User: One tryptophan stands out in this binding site. It sits on a strand in the later part of the target's chain, with small and greasy residues around it. The target is a bacterial sugar kinase, and the binder is a 69-residue minibinder built from three helices. Here are the two chains.
Target, sugar kinase: MERAVLVTKPTAWEELLVRFGTHGQARFWLERAGEDVDAIEAEHERYHTALGAVRRQIPGELRVQVLGRDLLPQYRFDASDVVVVLGPDGLVVNAAKYLAGQPVVAINPDPESIEGVLLPVEIDQASRAIARAVRHDAALRAISMAEAMTSDGQRLLAMNDLYIGARTHVSSRYTLDHGGRSERHSSSGVIVSTGAGSTGWLRSVIAGARGVAVACGGAVPLAPEDVRFAWDAEKLVFAVREPFPSVASGAEVVWGEVTRRAPLRLTSHMAEGGAIFGDGVEADFLPFRRGVSVTVGVSAQKTWLVTP
Starting binder: GRSRDDFIRSAAWKLIIYFYLYYRAARSRAEREEAERAARDLFERAARRFGGADADELFEYFLRIIRFS
What should I know before asking about changes?

Reply: That tryptophan is the target's Trp255. Nearby are hydrophobic residues such as Ile206, Val212 and Leu222, two acids, Glu242 and Glu252, and stretches of exposed backbone. Everything here, structures and binding outcomes alike, is computed; nothing was measured. The starting binder has no confidently predicted placement on the target, so its own contacts can't be described.

User: Take A38L/L42Q, both on the binder's second helix. Does this mutant sacrifice predicted binding strength?

Reply: No, predicted strength improves, so both replacements are carried forward. In the new model, the binder's Leu38 packs against the target's Pro221, while Gln42 lies against Ala213 and its side chain hydrogen-bonds to that residue's backbone. A greasy side chain beside proline and a polar one beside exposed backbone are both sensible pairings, but the two came together and can't be ranked.

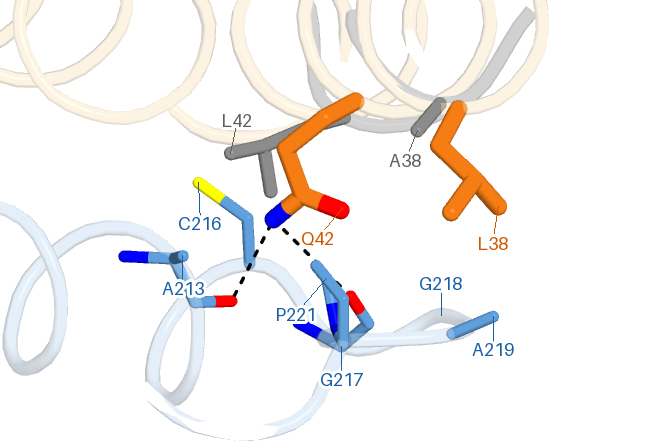
A38L/L42Q on the binder, with the old side chains in gray, the new ones in orange and target residues including Ala213, Gly218 and Pro221 in blue. Here and below, any dashes link polar atoms that lie close in one sampled model; the text counts only contacts that most of the models share.

User: Next is A25M/F68A, with position 25 on the first helix and 68 near the end of the third. Relative to the best design so far, would it be expected to raise or lower binding?

Reply: Raise it, most likely, and by a large margin; this mutant becomes the best design so far. Ala25 had no lasting contact, whereas Met25 reaches the target's Leu222, Asp226 and Val227. At the other site, Phe68 lay against Arg181, and the much smaller Ala68 rests against Glu252 instead. Methionine's longer, greasy side chain probably helps near Leu222 and Val227, though the effect of F68A can't be separated from it.

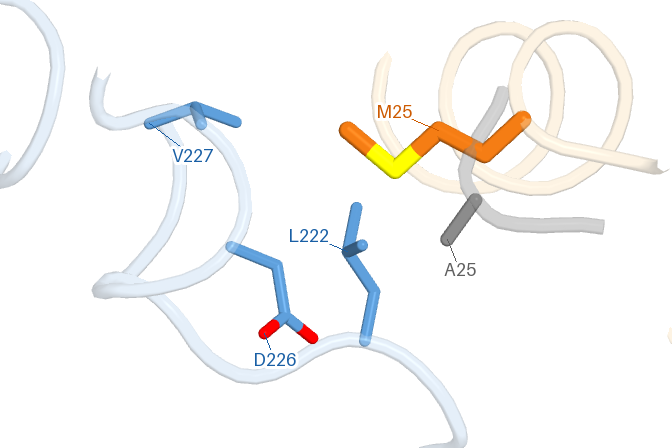
A25M on the binder, with the target's Leu222, Asp226 and Val227.

User: Now a single replacement, Y61Q, on the third helix. Is it predicted to strengthen the binding of the binder to the target?

Reply: Yes, it is predicted to strengthen binding, and it is kept. Tyr61 packed against the target's Pro245. Gln61 gives that up, and its side chain hydrogen-bonds to the backbone of Ala251. The binder's Ala68 also gains a hydrogen bond from its own backbone to Arg181. The likely reason is that glutamine's polar end suits exposed backbone here.

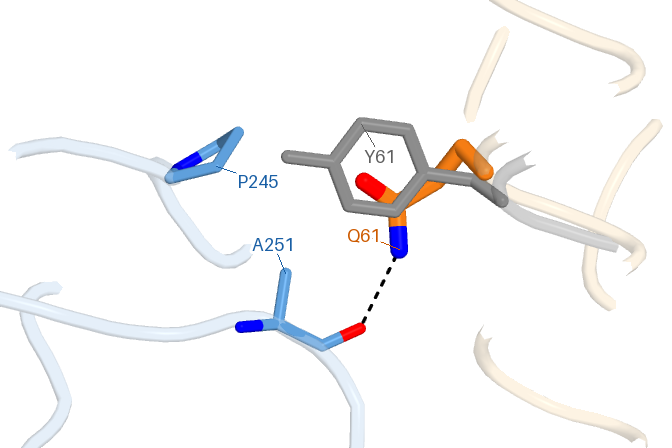
Y61Q on the binder, with the target's Pro245 and Ala251.

User: What about L15F/Y20H/Q61L? Positions 15 and 20 are on the first helix, and 61 is the one just changed. Does this mutant sacrifice predicted binding strength?

Reply: Yes, much of the predicted strength is sacrificed, so the best design so far stands. Contact by contact, the first helix doesn't look poor: Phe15 keeps Val212 and Ala213 and adds Ala209, and His20 still packs on Trp255 while gaining a hydrogen bond to it. Leu61, however, lies against Ala251 and Glu252 without the hydrogen bond Gln61 made. Ala68 also loses its contacts with Arg181 and Glu252. Leucine's inability to hydrogen-bond through its side chain may be part of the cost, but three replacements arrived together.

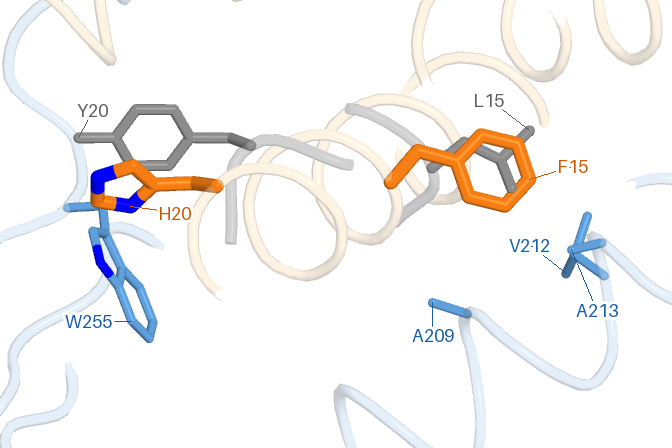
L15F/Y20H on the binder, with the target's Ala209, Val212, Ala213 and Trp255.

User: Then try position 15 alone, with L15V. Would that be expected to raise or lower binding?

Reply: It would be expected to lower it, so Leu15 stays. Leu15 packs on the target's Val212 and Ala213, and Val15 keeps only Val212. Nearby, the binder's Ala11 loses Val212 and Phe19 loses Pro221, while Leu21 picks up Ile206. Valine is shorter than leucine, and probably fills this spot less well.

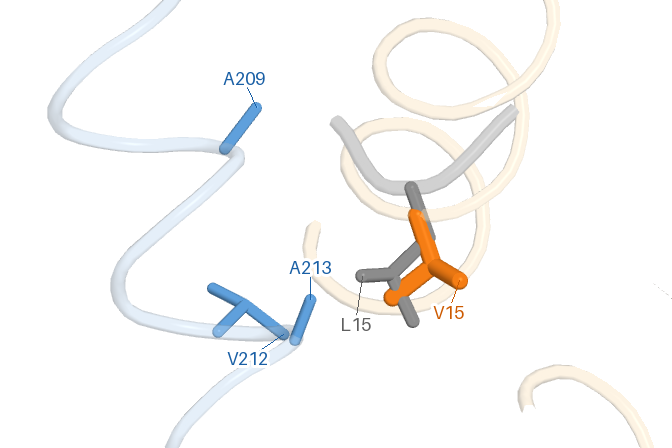
L15V on the binder, with the target's Ala209, Val212 and Ala213.

User: Consider W13V/Y18I/L38W, two replacements on the first helix and one on the second. Is it predicted to strengthen binding?

Reply: No, predicted binding gets far weaker, and the mutant is dropped. Before the change, Trp13 packs on the target's Glu242, Pro243 and Ala251 and hydrogen-bonds to the backbone of Pro243. Tyr18 lies among Ile206, Ala209, Arg210, Val220, Pro221 and Leu222, with a hydrogen bond to the backbone of Leu222. Leu38 covers Ala219 and Pro221. The mutant has no reliable modelled placement, so there are no new contacts to compare. Valine and isoleucine can't make those side-chain hydrogen bonds, which may matter, but the blame can't be divided among the three.

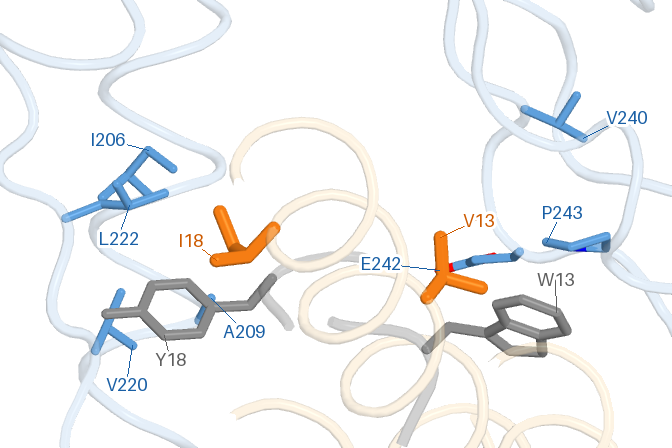
W13V/Y18I on the binder, with target residues including Ile206, Leu222, Glu242 and Pro243.

User: And L15F/Y18D, both on the first helix? Does that sacrifice predicted binding strength?

Reply: Yes, a large share of the predicted strength goes, and the mutant is not kept. Again its placement is too uncertain to read contacts from. What is at stake is Leu15's packing on Val212 and Ala213, and Tyr18's broad contact with its hydrogen bond to the backbone of Leu222. Aspartate is small and charged, so it is probably a poor stand-in for tyrosine beside Ile206 and Leu222. Phe15 was also present, so its share stays open.

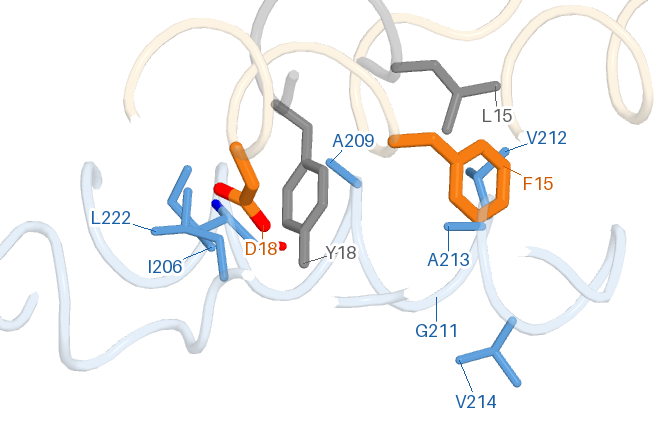
L15F/Y18D, with the mutant laid onto the earlier design's pose, near target residues including Ile206, Val212, Ala213 and Leu222.

User: Next, K14A/I17F/Y22V, all on the first helix. Would you expect binding to rise or fall?

Reply: Rise, most likely, and all three replacements are carried forward. Ala14 keeps Lys14's contact with the target's Ala209 and adds Val212. Ile17 had only slight contact with Val254 and Trp255, while Phe17 packs on Val205, Ile206, Ala239 and Trp255. Val22 keeps Pro221 but gives up Leu222. Trp13 shifts too, gaining Val254 but losing Ala251 and its hydrogen bond to Pro243. Phenylalanine's larger greasy surface plausibly helps, though no mutant tests it alone.

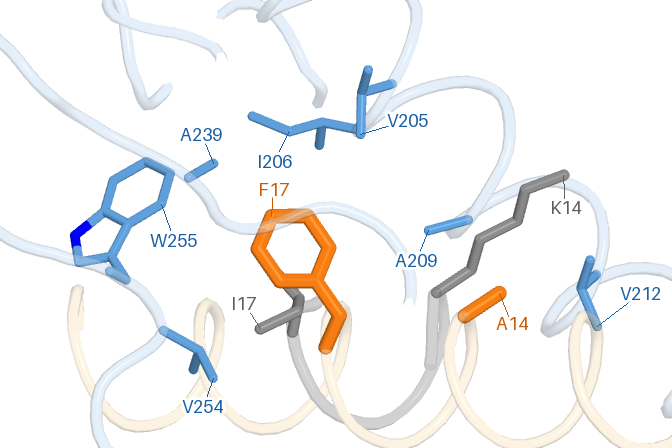
K14A/I17F on the binder, with target residues including Val205, Ile206, Ala209, Val212 and Trp255.

User: How about F7L/F19Y/Q42T? Positions 7 and 19 are on the first helix, 42 on the second. Is it predicted to strengthen binding to the target?

Reply: Yes, stronger binding is predicted, and this mutant becomes the best design so far. Position 7 has no lasting target contact with either residue. Phe19 made only marginal contact, whereas Tyr19 packs on Ala213 and hydrogen-bonds to the backbone of Ala219. Thr42 packs on Gly218 but loses the hydrogen bonds Gln42 made to the backbone of Ala213 and Gly218. Tyrosine's hydroxyl offers a hydrogen bond that phenylalanine can't, which may outweigh that loss.

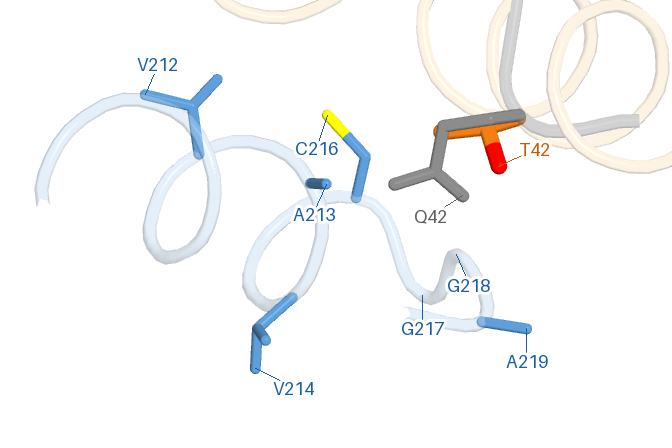
Q42T on the binder, with target residues including Ala213, Gly217, Gly218 and Ala219.

User: Now R2L/F50W, the first in the loop before helix one and the second on helix two. Is predicted binding strength sacrificed?

Reply: No, predicted strength is preserved, but with no gain the mutant isn't adopted. Arg2 forms a salt bridge with the target's Glu242, and Leu2 has no stable contact. Phe50 packs on Cys216, and Trp50 covers Val212 as well. The larger aromatic surface may offset the lost charge pair, or neither may count for much.

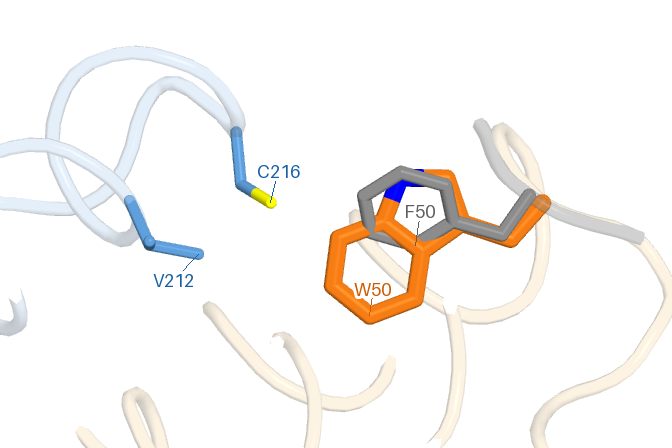
F50W on the binder, with the target's Val212 and Cys216.

User: Then R9F/L21P/A68Y, with two replacements on the first helix and one on the third. Would you expect binding to go up or down, relative to the best design so far?

Reply: Down, most likely, so none is kept. Phe9 holds Arg9's contact with the target's Phe244 and adds Glu242. Pro21 trades Ile206 and Trp255 for Leu222 and Val227. Tyr68 gains hydrogen bonds to His178 and packs on Arg181 and Val253, but loses Ala68's backbone hydrogen bond to Arg181 and its contact with Glu252. Phe17 also lets go of Val205 and Ile206. Proline tends to disturb a helix, so L21P is a plausible culprit, though not an isolated one.

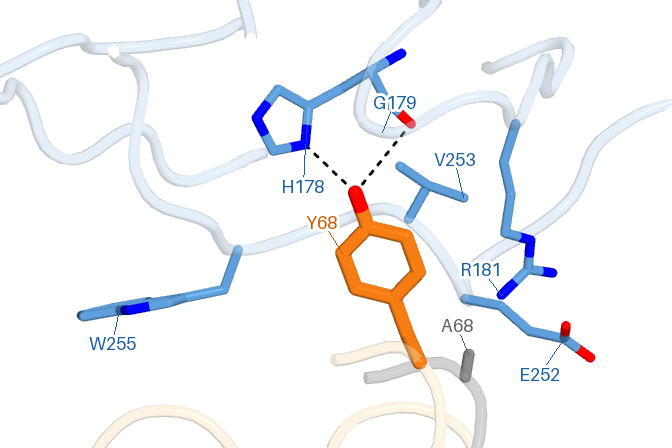
A68Y on the binder, with target residues including His178, Arg181, Glu252 and Val253.

User: What does I65V do, alone on the third helix? Is it predicted to strengthen binding?

Reply: No, binding is predicted to stay about the same, and Ile65 remains. Both side chains pack on the target's Val254. They are similar in shape and greasiness, which probably explains the small difference.

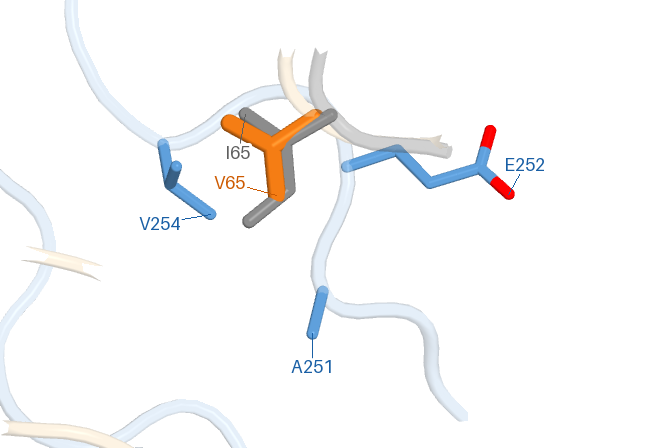
I65V on the binder, with the target's Ala251, Glu252 and Val254.

User: And L15Y/R64M, on the first and third helices? Does this mutant sacrifice predicted strength?

Reply: Yes, predicted strength drops a long way, and the mutant is set aside. Leu15 now packs on Val212, Ala213 and Cys216; Tyr15 loses Val212. Arg64 packs on Glu252 and forms a salt bridge with it, while Met64 only packs. Elsewhere, Arg9 loses Phe244 and Ser10 loses a hydrogen bond to Glu242. Methionine has no charge to pair with glutamate, which may contribute, but the two replacements aren't separated.

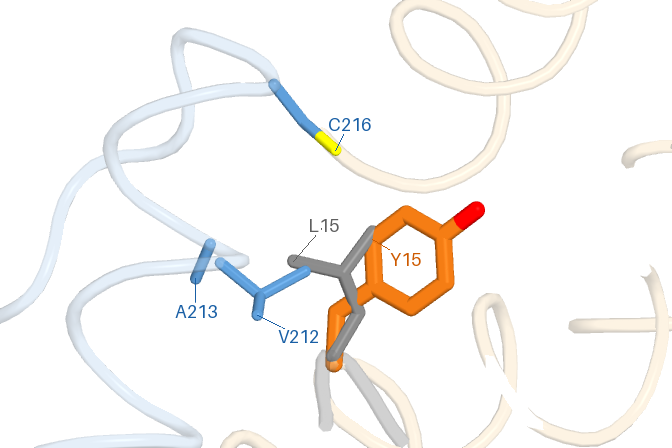
L15Y on the binder, with the target's Val212, Ala213 and Cys216.

User: Back to position 65, this time with I65N. Would it be expected to raise or lower binding?

Reply: Neither; it would likely leave binding unchanged, and Ile65 is retained. Asn65 gives up Val254, but its side chain hydrogen-bonds to the backbone of Ala251. Phe17 loses Val205, Ile206 and Ala239 in this model. The new hydrogen bond may compensate for the lost packing.

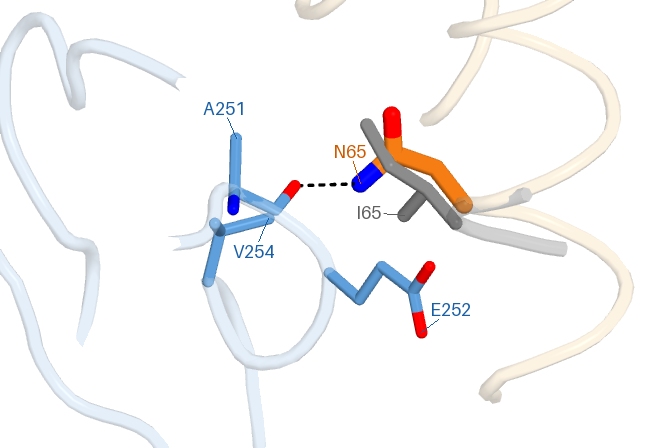
I65N on the binder, with the target's Ala251, Glu252 and Val254.

User: Returning to the first helix, what about W13V/Y18W/V22W? Is it predicted to strengthen the binding?

Reply: No, binding is predicted to become far weaker, and the mutant is rejected. Its placement can't be modelled with confidence. The residues replaced were Trp13, packed on Glu242, Pro243 and Val254; Tyr18, packed on Ala209, Arg210, Val220 and Leu222 with its hydrogen bond to the backbone of Leu222; and Val22, against Pro221. Valine is much smaller than tryptophan and probably can't cover the same surface, but the two added tryptophans could also be at fault.

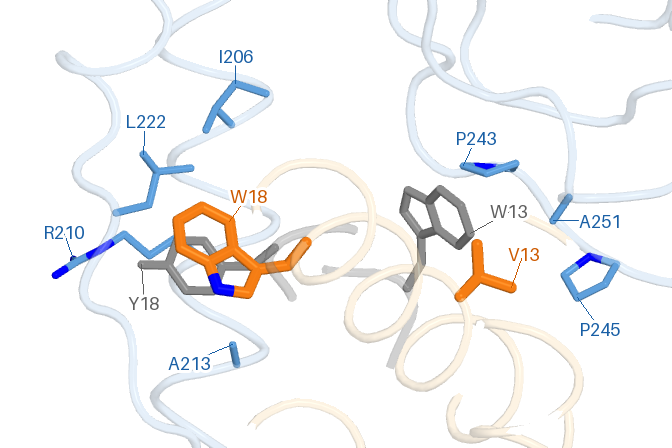
W13V/Y18W on the binder, with target residues including Arg210, Leu222, Pro243 and Ala251.

User: So which design comes out on top?

Reply: The one reached with F7L/F19Y/Q42T, which is predicted to bind far better than the starting design.
Final binder: GRSRDDLIRSAAWALIFYYYLVYRMARSRAEREEAERLARDTFERAARRFGGADADELFEQFLRIIRAS

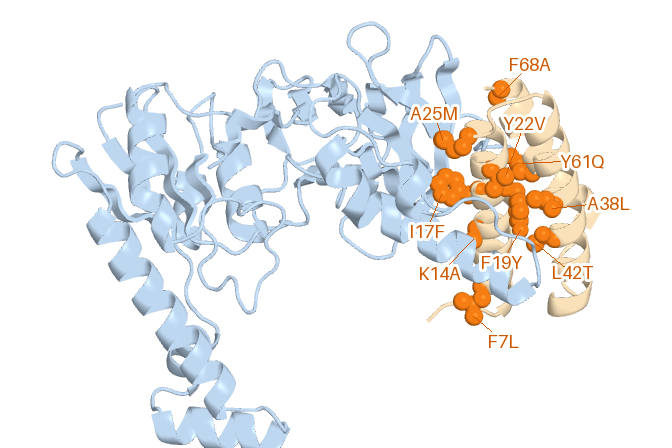
The whole final complex, with the target in pale blue, the binder in pale orange and the side chains that differ from the start as orange spheres.

User: What does this target want from a binder, then?

Reply: The predictions favor a first helix that carries most of the interface. Trp13 and Tyr18 supply broad aromatic contact, and every mutant that replaced either one fell far behind, though always with other changes alongside. Position 15 favors leucine: valine alone is predicted to be weaker, and phenylalanine and tyrosine appear only in losing combinations. Phe17 by Trp255, Tyr19 by Ala219 and Met25 by Leu222 all arrived in improved mutants, but none was tested alone.

On the third helix, position 61 favors a side chain that can hydrogen-bond to Ala251's backbone; glutamine beats tyrosine there on its own. Position 65 is tolerant, accepting isoleucine, valine or asparagine. Arg64 suits acidic Glu252, and small Ala68 sits well nearby, with less certainty for both. Arg2's salt bridge looks dispensable, at least when Trp50 is present.

What to avoid, as far as the predictions go, is shortening Leu15. It also seems wise not to put a small charged residue at 18, a proline at 21 or a purely greasy side chain at 61, though those warnings come from combined replacements.